The target is peptide-methionine (R)-S-oxide reductase from rosids.

Target sequence: MAAAHGRVVQKTEEEWRAILSPEQFRILRQKGTEIPGTGEYDKFFEDGIFSCVGCKTPLYKSTTKFDSGCGWPAFFEGLPGAINRAPDPDGRSTEITCAVCDGHLGHVTKGEGYDTPTDERHCVNSVSIIFNPQKPPEEAED

Starting minibinder sequence: QKFSLEEIDALLANPNLTPRQRWQVRQFRKLFAVYLAIGLGKMAPRKRRKYRFYRRRYEEIRAAQ

Co-folded model of the target and the binder:
Amino acid sequence: MAAAHGRVVQKTEEEWRAILSPEQFRILRQKGTEIPGTGEYDKFFEDGIFSCVGCKTPLYKSTTKFDSGCGWPAFFEGLPGAINRAPDPDGRSTEITCAVCDGHLGHVTKGEGYDTPTDERHCVNSVSIIFNPQKPPEEAED
Amino acid sequence: QKFSLEEIDALLANPNLTPRQRWQVRQFRKLFAVYLAIGLGKMAPRKRRKYRFYRRRYEEIRAAQ
């Protein structure tokens, strides 16, 4: 059933197939994984917000993105209430999903020793998210 | 030029930075060291964009102090 904090998007499989590309559907709705190093956002660093590709819910600020070297976009923190977790039975990793539409994003891992501010790495398929740019502040010339 | 390693290190020593702010300044420091060593024009395009991204973070954090 839906996340505790309100907004829920539910669609039939047919409705999802009508708005998602085949690859987006495979990953977001069928829990697929993109090939490492191939995703649009793997090495992508720009000011903005990454949102769920299906329901457009904001999920991650670009300021939490970091280069983990794993071949997928990595974030050390999601936006409040945006990310649901479904721990694997083996306890090693945890599936992360969009809290609004239950779309598959990837997995979160703890305890890896990155210098990031949290003990978490949200490893997210680029195909599951879409980037919305924010206007950068004015800055000095290069 | 408004930046130097000495100024960045002075900000990193500021005890009022949050862990997130400190991490962002550290990312800028790493990229600024590359900029000093080889220049912006010799950085790969992705690295130049990442440098500018963290330069904006550094400038915002410095201005907030």

All structures and binding outcomes described here are computed predictions rather than measurements.

## Design 1: R20S

Binder R20, in helix 2, forms a salt bridge with target E77 and rests against P117. Is the R20S variant predicted to be a stronger binder?

Prediction: No, it binds about as well. Serine loses the bridge and only grazes target F76 and P117, suggesting that the arginine's contacts add little. The starting binder remains the parent sequence.

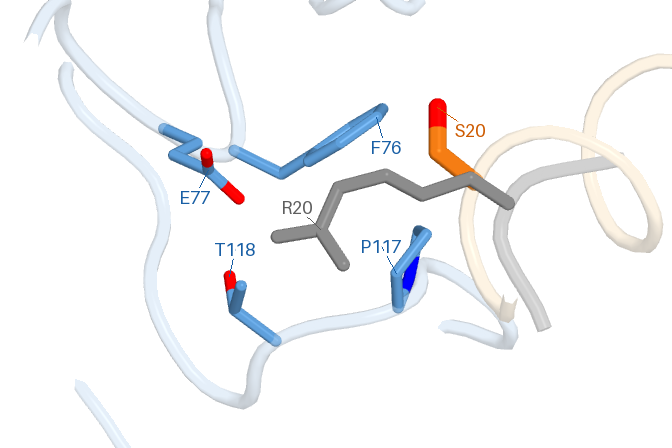
R20S, with the old side chain gray, the new one orange, and target F76, E77, P117 and T118 blue. Dashes in these pictures mark polar contacts in a single prediction; the text follows the consensus of the predictions, so the two can differ.

## Design 2: R46E+R56N

In binder helix 3, R46 lies against the like-charged target K43, while R56 pairs with target D47 and touches P137. What happens to predicted affinity when R46E+R56N is introduced?

Prediction: Affinity falls. The variant cannot be placed reliably on the target, so contacts offer no explanation, though losing the D47 salt bridge may contribute. Neither substitution is kept.

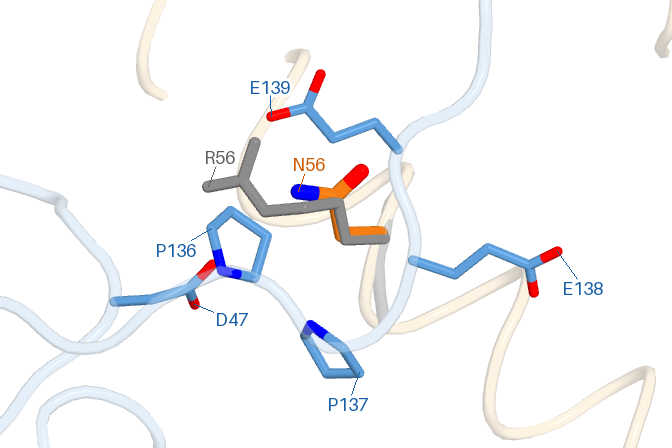
R56N beside target D47, P137 and E139.

## Design 3: W23F

Binder W23, in helix 2, sits among target F66, F76, D115, T116 and P117 and hydrogen-bonds to D115. What is the expected binding consequence of W23F?

Prediction: Greatly enhanced binding. Phenylalanine touches the same five residues without the hydrogen bond. Binder P19 now meets target P117, and binder Q24 hydrogen-bonds to the backbone of target T63. The smaller ring may let the helix settle better against this largely nonpolar patch. This design becomes the parent sequence.

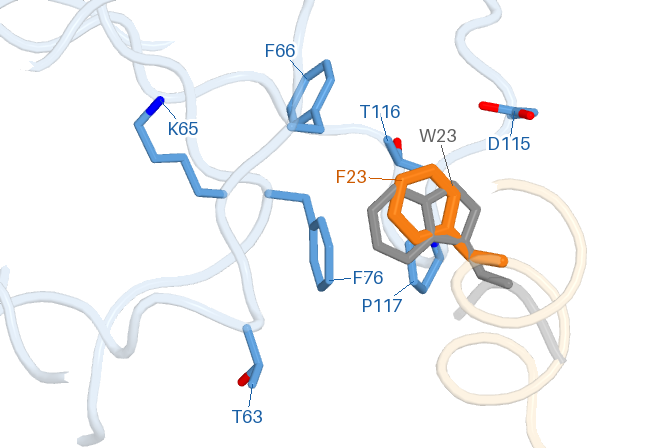
W23F among target F66, F76, D115, T116 and P117.

## Design 4: F23N+Y35H

Binder F23 occupies the patch around target F66 and F76, while Y35, further along binder helix 2, just brushes target D142. Is F23N+Y35H predicted to bind more strongly?

Prediction: No, it is a far weaker binder, and no dependable pose emerges. Putting a small polar amide in place of the F23 ring is the likelier cause, although Y35H is not tested separately. The parent sequence stands.

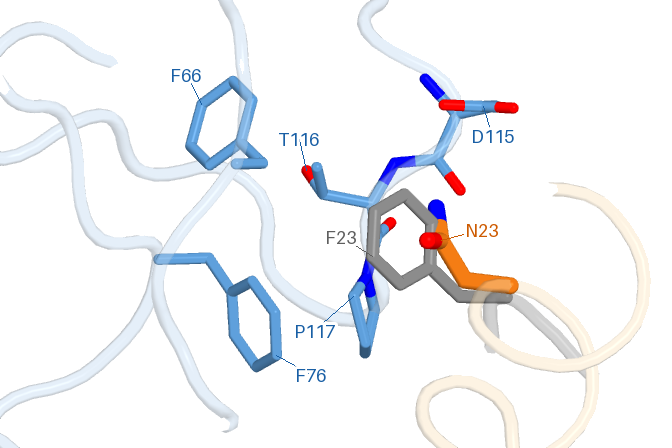
F23N laid onto the parent's pose, with target F66, F76 and P117.

## Design 5: R20N+R46F+E60R

Binder R20 contacts target F76, E77 and P117. In binder helix 3, R46 touches target K43 and E60 skims target P137. What happens to modelled affinity with R20N+R46F+E60R?

Prediction: Affinity rises. Binder F46 spreads across target K43, F45 and D67, N20 keeps only target F76, and R60 has no lasting partner. The pose shifts: binder R56 gains a salt bridge to target E46, while binder R55 loses one to target E139. Replacing a positive charge near K43 with a ring plausibly helps, but no substitution can be credited alone. All three are carried forward.

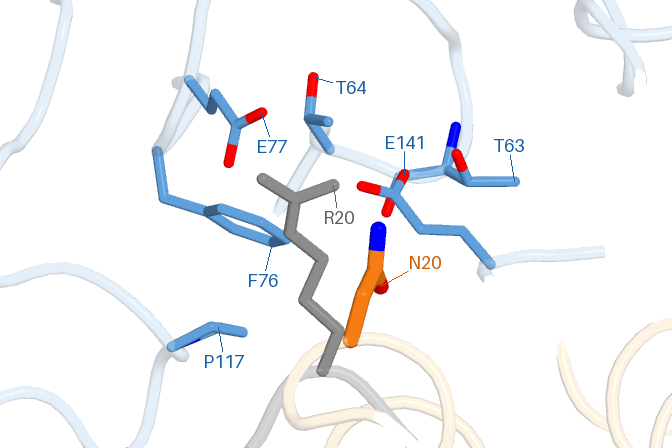
R20N near target F76, E77 and P117.

## Design 6: K30Y+F46D+F53Y

Binder K30, in helix 2, pairs with target D115. In helix 3, F46 covers target K43, F45 and D67, and F53 covers target F45, E46, D47 and S62. How is K30Y+F46D+F53Y expected to affect binding?

Prediction: Greatly reduced binding. The binder adopts a different pose, with Y30 on target E138, D46 near the like-charged target E77, and Y53 on target F76, D115, T116 and P117. Altering two packing rings and a salt bridge together probably undermines the original arrangement. The design is dropped.

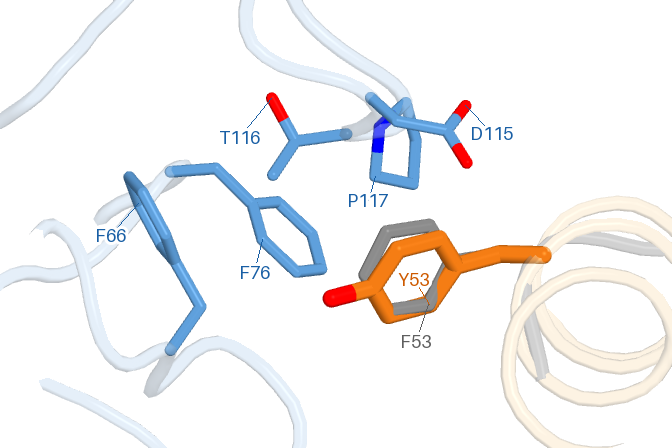
F53Y with target F76, D115, T116 and P117, the old binder laid onto the new pose.

## Design 7: F23W+F46D+R57Q

Binder F23 lies on the target's F66 and F76 patch, and binder F46 on target K43, F45 and D67. R57, in binder helix 3, bridges to target D47 and touches T63. Is F23W+F46D+R57Q a stronger binder in the model?

Prediction: No, it binds about as well. W23 hydrogen-bonds to target D115, Q57 to target D47, and D46 touches only target K43. Binder R52 and R55 gain salt bridges to target D142. Gains may offset losses, or tryptophan may cost less here than in the starting binder. The parent sequence is unchanged.

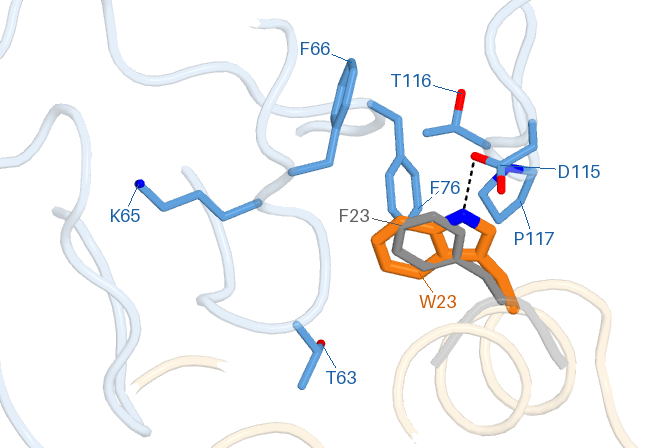
F23W among target F66, F76, D115 and P117.

## Design 8: N20V+F46D

Binder N20 touches target F76, and binder F46 spans target K43, F45 and D67. What happens to predicted affinity when N20V+F46D is introduced?

Prediction: Affinity falls. V20 adds contact with target P117, but D46 retains only target K43, and binder R57 loses its bridge to target D47. Lost aromatic packing is a plausible cause, although design 7 accommodates F46D alongside other changes. Neither substitution is kept.

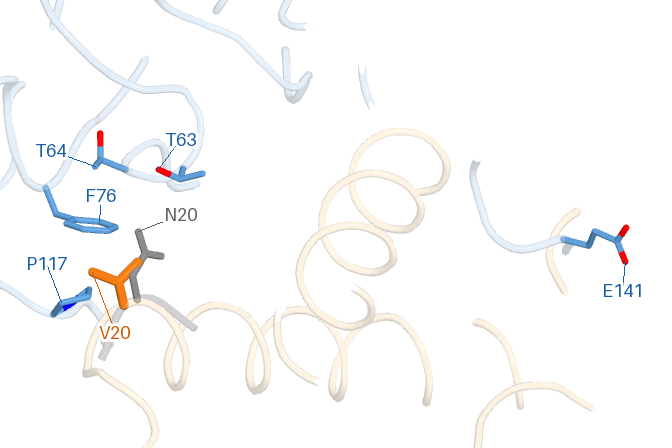
N20V near target F76 and P117.

## Design 9: R57Q+R60K

Binder R57 pairs with target D47 and rests on T63, while R60, a helical turn away, has no consistent contact. What is the expected binding consequence of R57Q+R60K?

Prediction: Enhanced binding. Q57 hydrogen-bonds to target D47, while K60 takes over the salt bridge and lies against target P137. The acidic side chain now has both a neutral donor and a lysine as partners, which may explain the gain. Both substitutions enter the parent sequence.

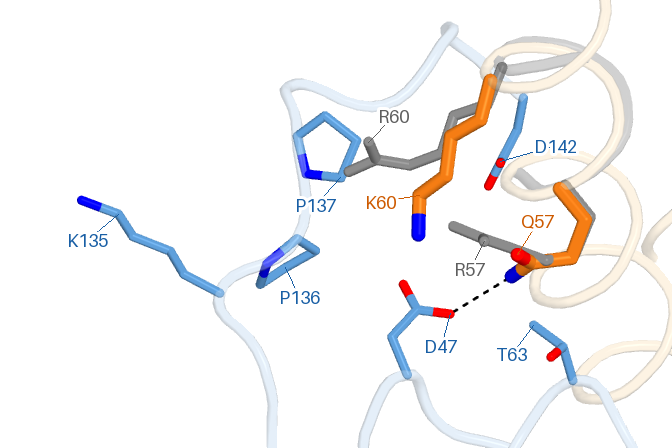
R57Q+R60K around target D47, T63 and P137.

## Design 10: N20I

Binder N20 rests against target F76. Is the N20I variant predicted to be a stronger binder?

Prediction: No, it binds about as well. Isoleucine touches the same ring, and added packing by binder K50 and R56 brings no clear benefit. As with R20S, position 20 appears tolerant. The parent sequence keeps N20.

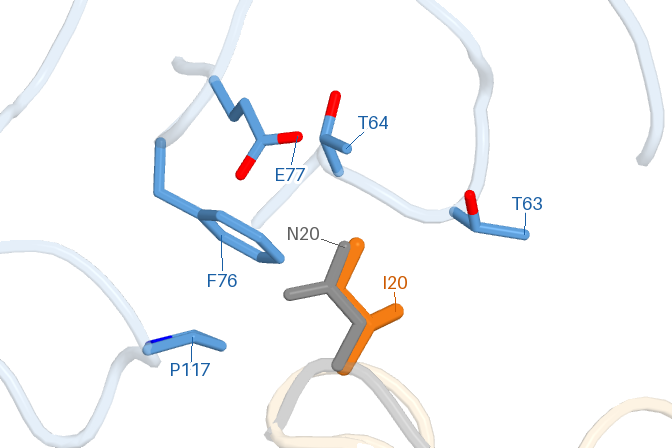
N20I near target F76, E77 and P117.

## Design 11: P19Y

Binder P19, in helix 2, makes only glancing contact with target P117. What happens to computed affinity with P19Y?

Prediction: Affinity falls. Tyrosine hydrogen-bonds to target E77 and leans on P117, but binder F23 loses contact with target F66. The bulky ring may gain its contacts at the expense of a more valuable one nearby. P19 stays.

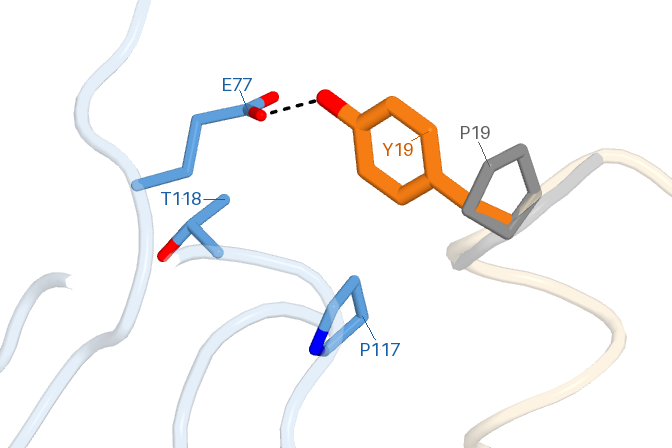
P19Y beside target E77, P117 and T118.

## Design 12: R55E+Q57N

Binder R55, in helix 3, bridges to target D142, touches A140 and hydrogen-bonds to its backbone. Binder Q57 hydrogen-bonds to target D47. How is R55E+Q57N expected to affect binding?

Prediction: Reduced binding. N57 preserves the hydrogen bond, but E55 finds no stable partner, and binder K60 loses target D47 and P137. Glutamate probably suits the target's acidic tail poorly, though the shorter amide may also contribute. The parent sequence is retained.

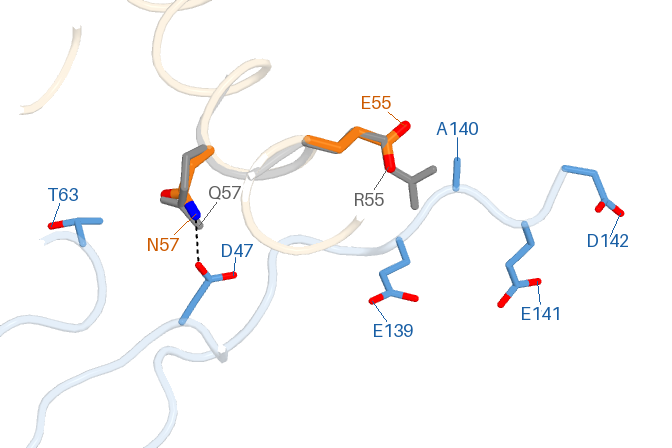
R55E+Q57N with target D47, A140 and D142.

## Design 13: R26M+K50F

Binder R26, in helix 2, pairs with target D115. Binder K50, in helix 3, lies on target F45 and pairs with D67. Is R26M+K50F predicted to bind more strongly?

Prediction: No, it is a far weaker binder. Its placement is too uncertain to assign new contacts. Both substitutions remove a positive partner of a target aspartate, which could account for the loss. Neither is carried forward.

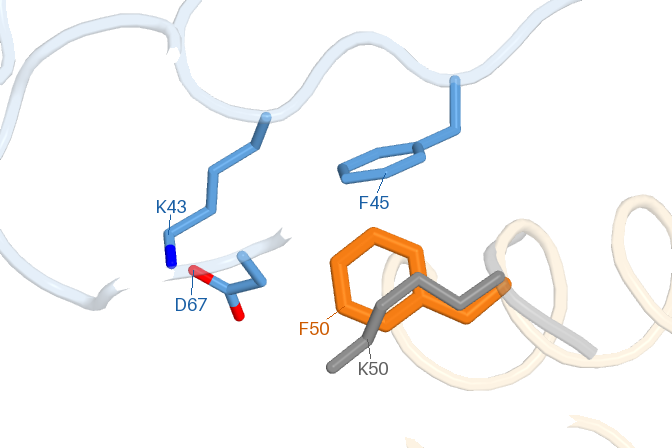
K50F beside target K43, F45 and D67.

## Design 14: Q24N+F46R+R55Q

Binder Q24, in helix 2, touches target T63. Binder F46 covers target K43, F45 and D67, and binder R55 holds target A140 and D142. What happens to predicted affinity with Q24N+F46R+R55Q?

Prediction: Affinity falls. N24 hydrogen-bonds to the backbone of target T63, but R46 meets only target K43, Q55 has no persistent contact, and binder K60 leaves target P137. The losses along helix 3 seem to outweigh the new contacts. The design is set aside.

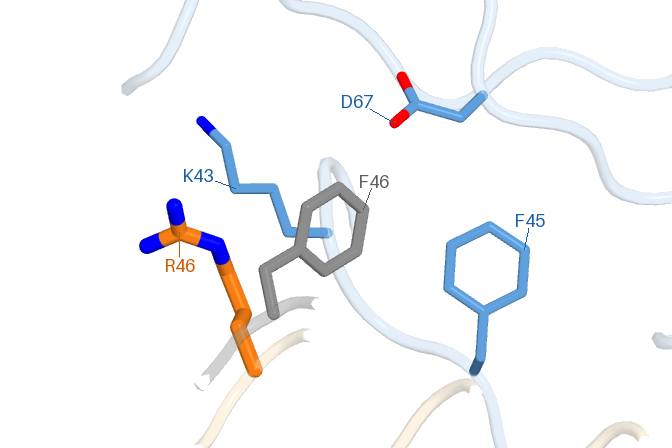
F46R beside target K43, F45 and D67.

## Design 15: R26N

Binder R26 forms a salt bridge with target D115. What is the expected binding consequence of R26N?

Prediction: Essentially unaltered binding. Asparagine makes no lasting contact, but binder K30 also pairs with D115 and may suffice. This points toward K50F as the main problem in design 13, although methionine at 26 is not tested alone. R26 stays.

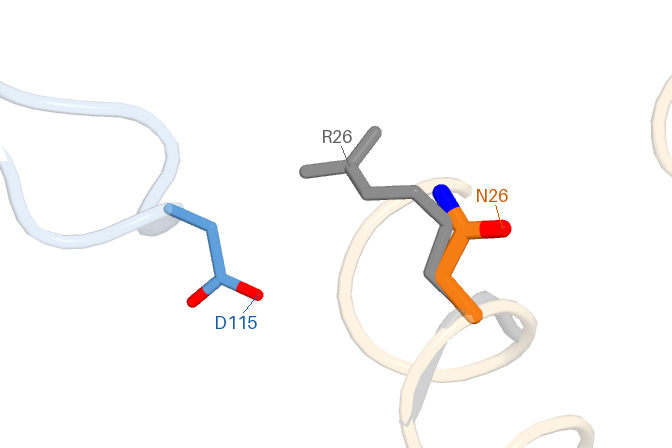
R26N near target D115.

## Design 16: F53I

Binder F53 lies across target F45, E46, D47 and S62. Is F53I predicted to be a stronger binder?

Prediction: No, it is far weaker. Isoleucine loses target F45 and S62. Elsewhere, binder F23 loses target F66, binder F46 loses target D67, and binder R56 loses its bridge to target E46. The flat ring apparently helps seat the whole interface in a way a branched side chain cannot. F53 stays.

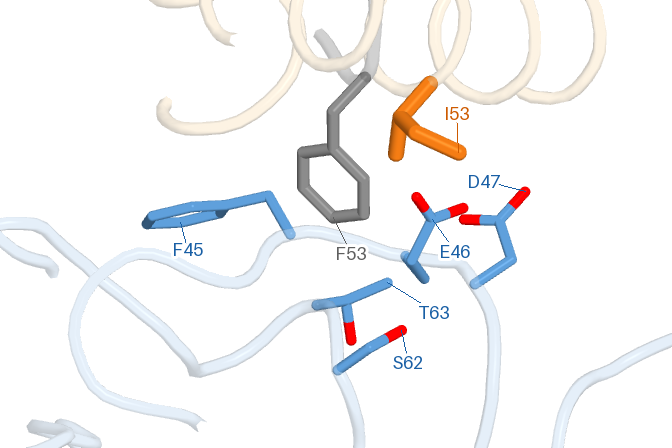
F53I among target F45, E46, D47, S62 and T63.

## What the predictions favor

The best overall is design 9, which carries R20N+W23F+R46F+R57Q+E60K relative to the starting binder and is predicted to bind far better.

Final sequence: QKFSLEEIDALLANPNLTPNQRFQVRQFRKLFAVYLAIGLGKMAPFKRRKYRFYRRQYEKIRAAQ

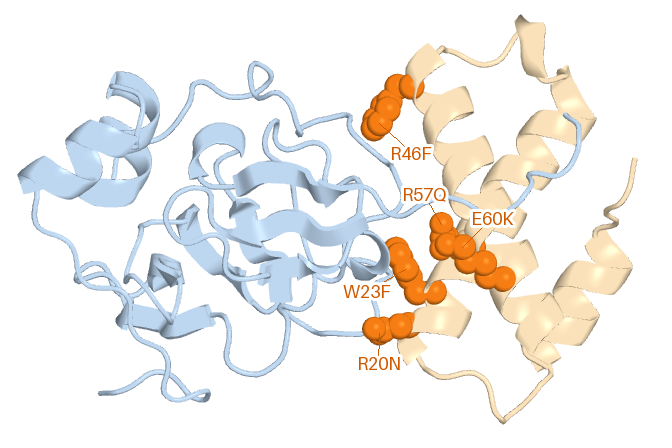
The final complex, with the target pale blue, the binder pale orange and side chains that differ from the start as orange spheres.

The predictions favor two phenylalanine anchors on the binder: F23 against target F66, F76 and P117, and F53 against target F45 and S62. Single substitutions at each have large effects. A third ring, binder F46, appears useful over target K43, F45 and D67, though it is never tested alone.

Around these rings, the acidic target surface favors positive charges and hydrogen-bond donors: binder K50 for target D67, binder R55 for target D142, and binder R56, Q57 and K60 for target D47. These preferences rest on combined substitutions. Not every salt bridge matters, since those at binder positions 20 and 26 can go at little predicted cost.

The predictions argue against replacing either anchor, placing a bulky tyrosine at binder position 19, or stripping positive charge from binder positions 50, 55 and 56.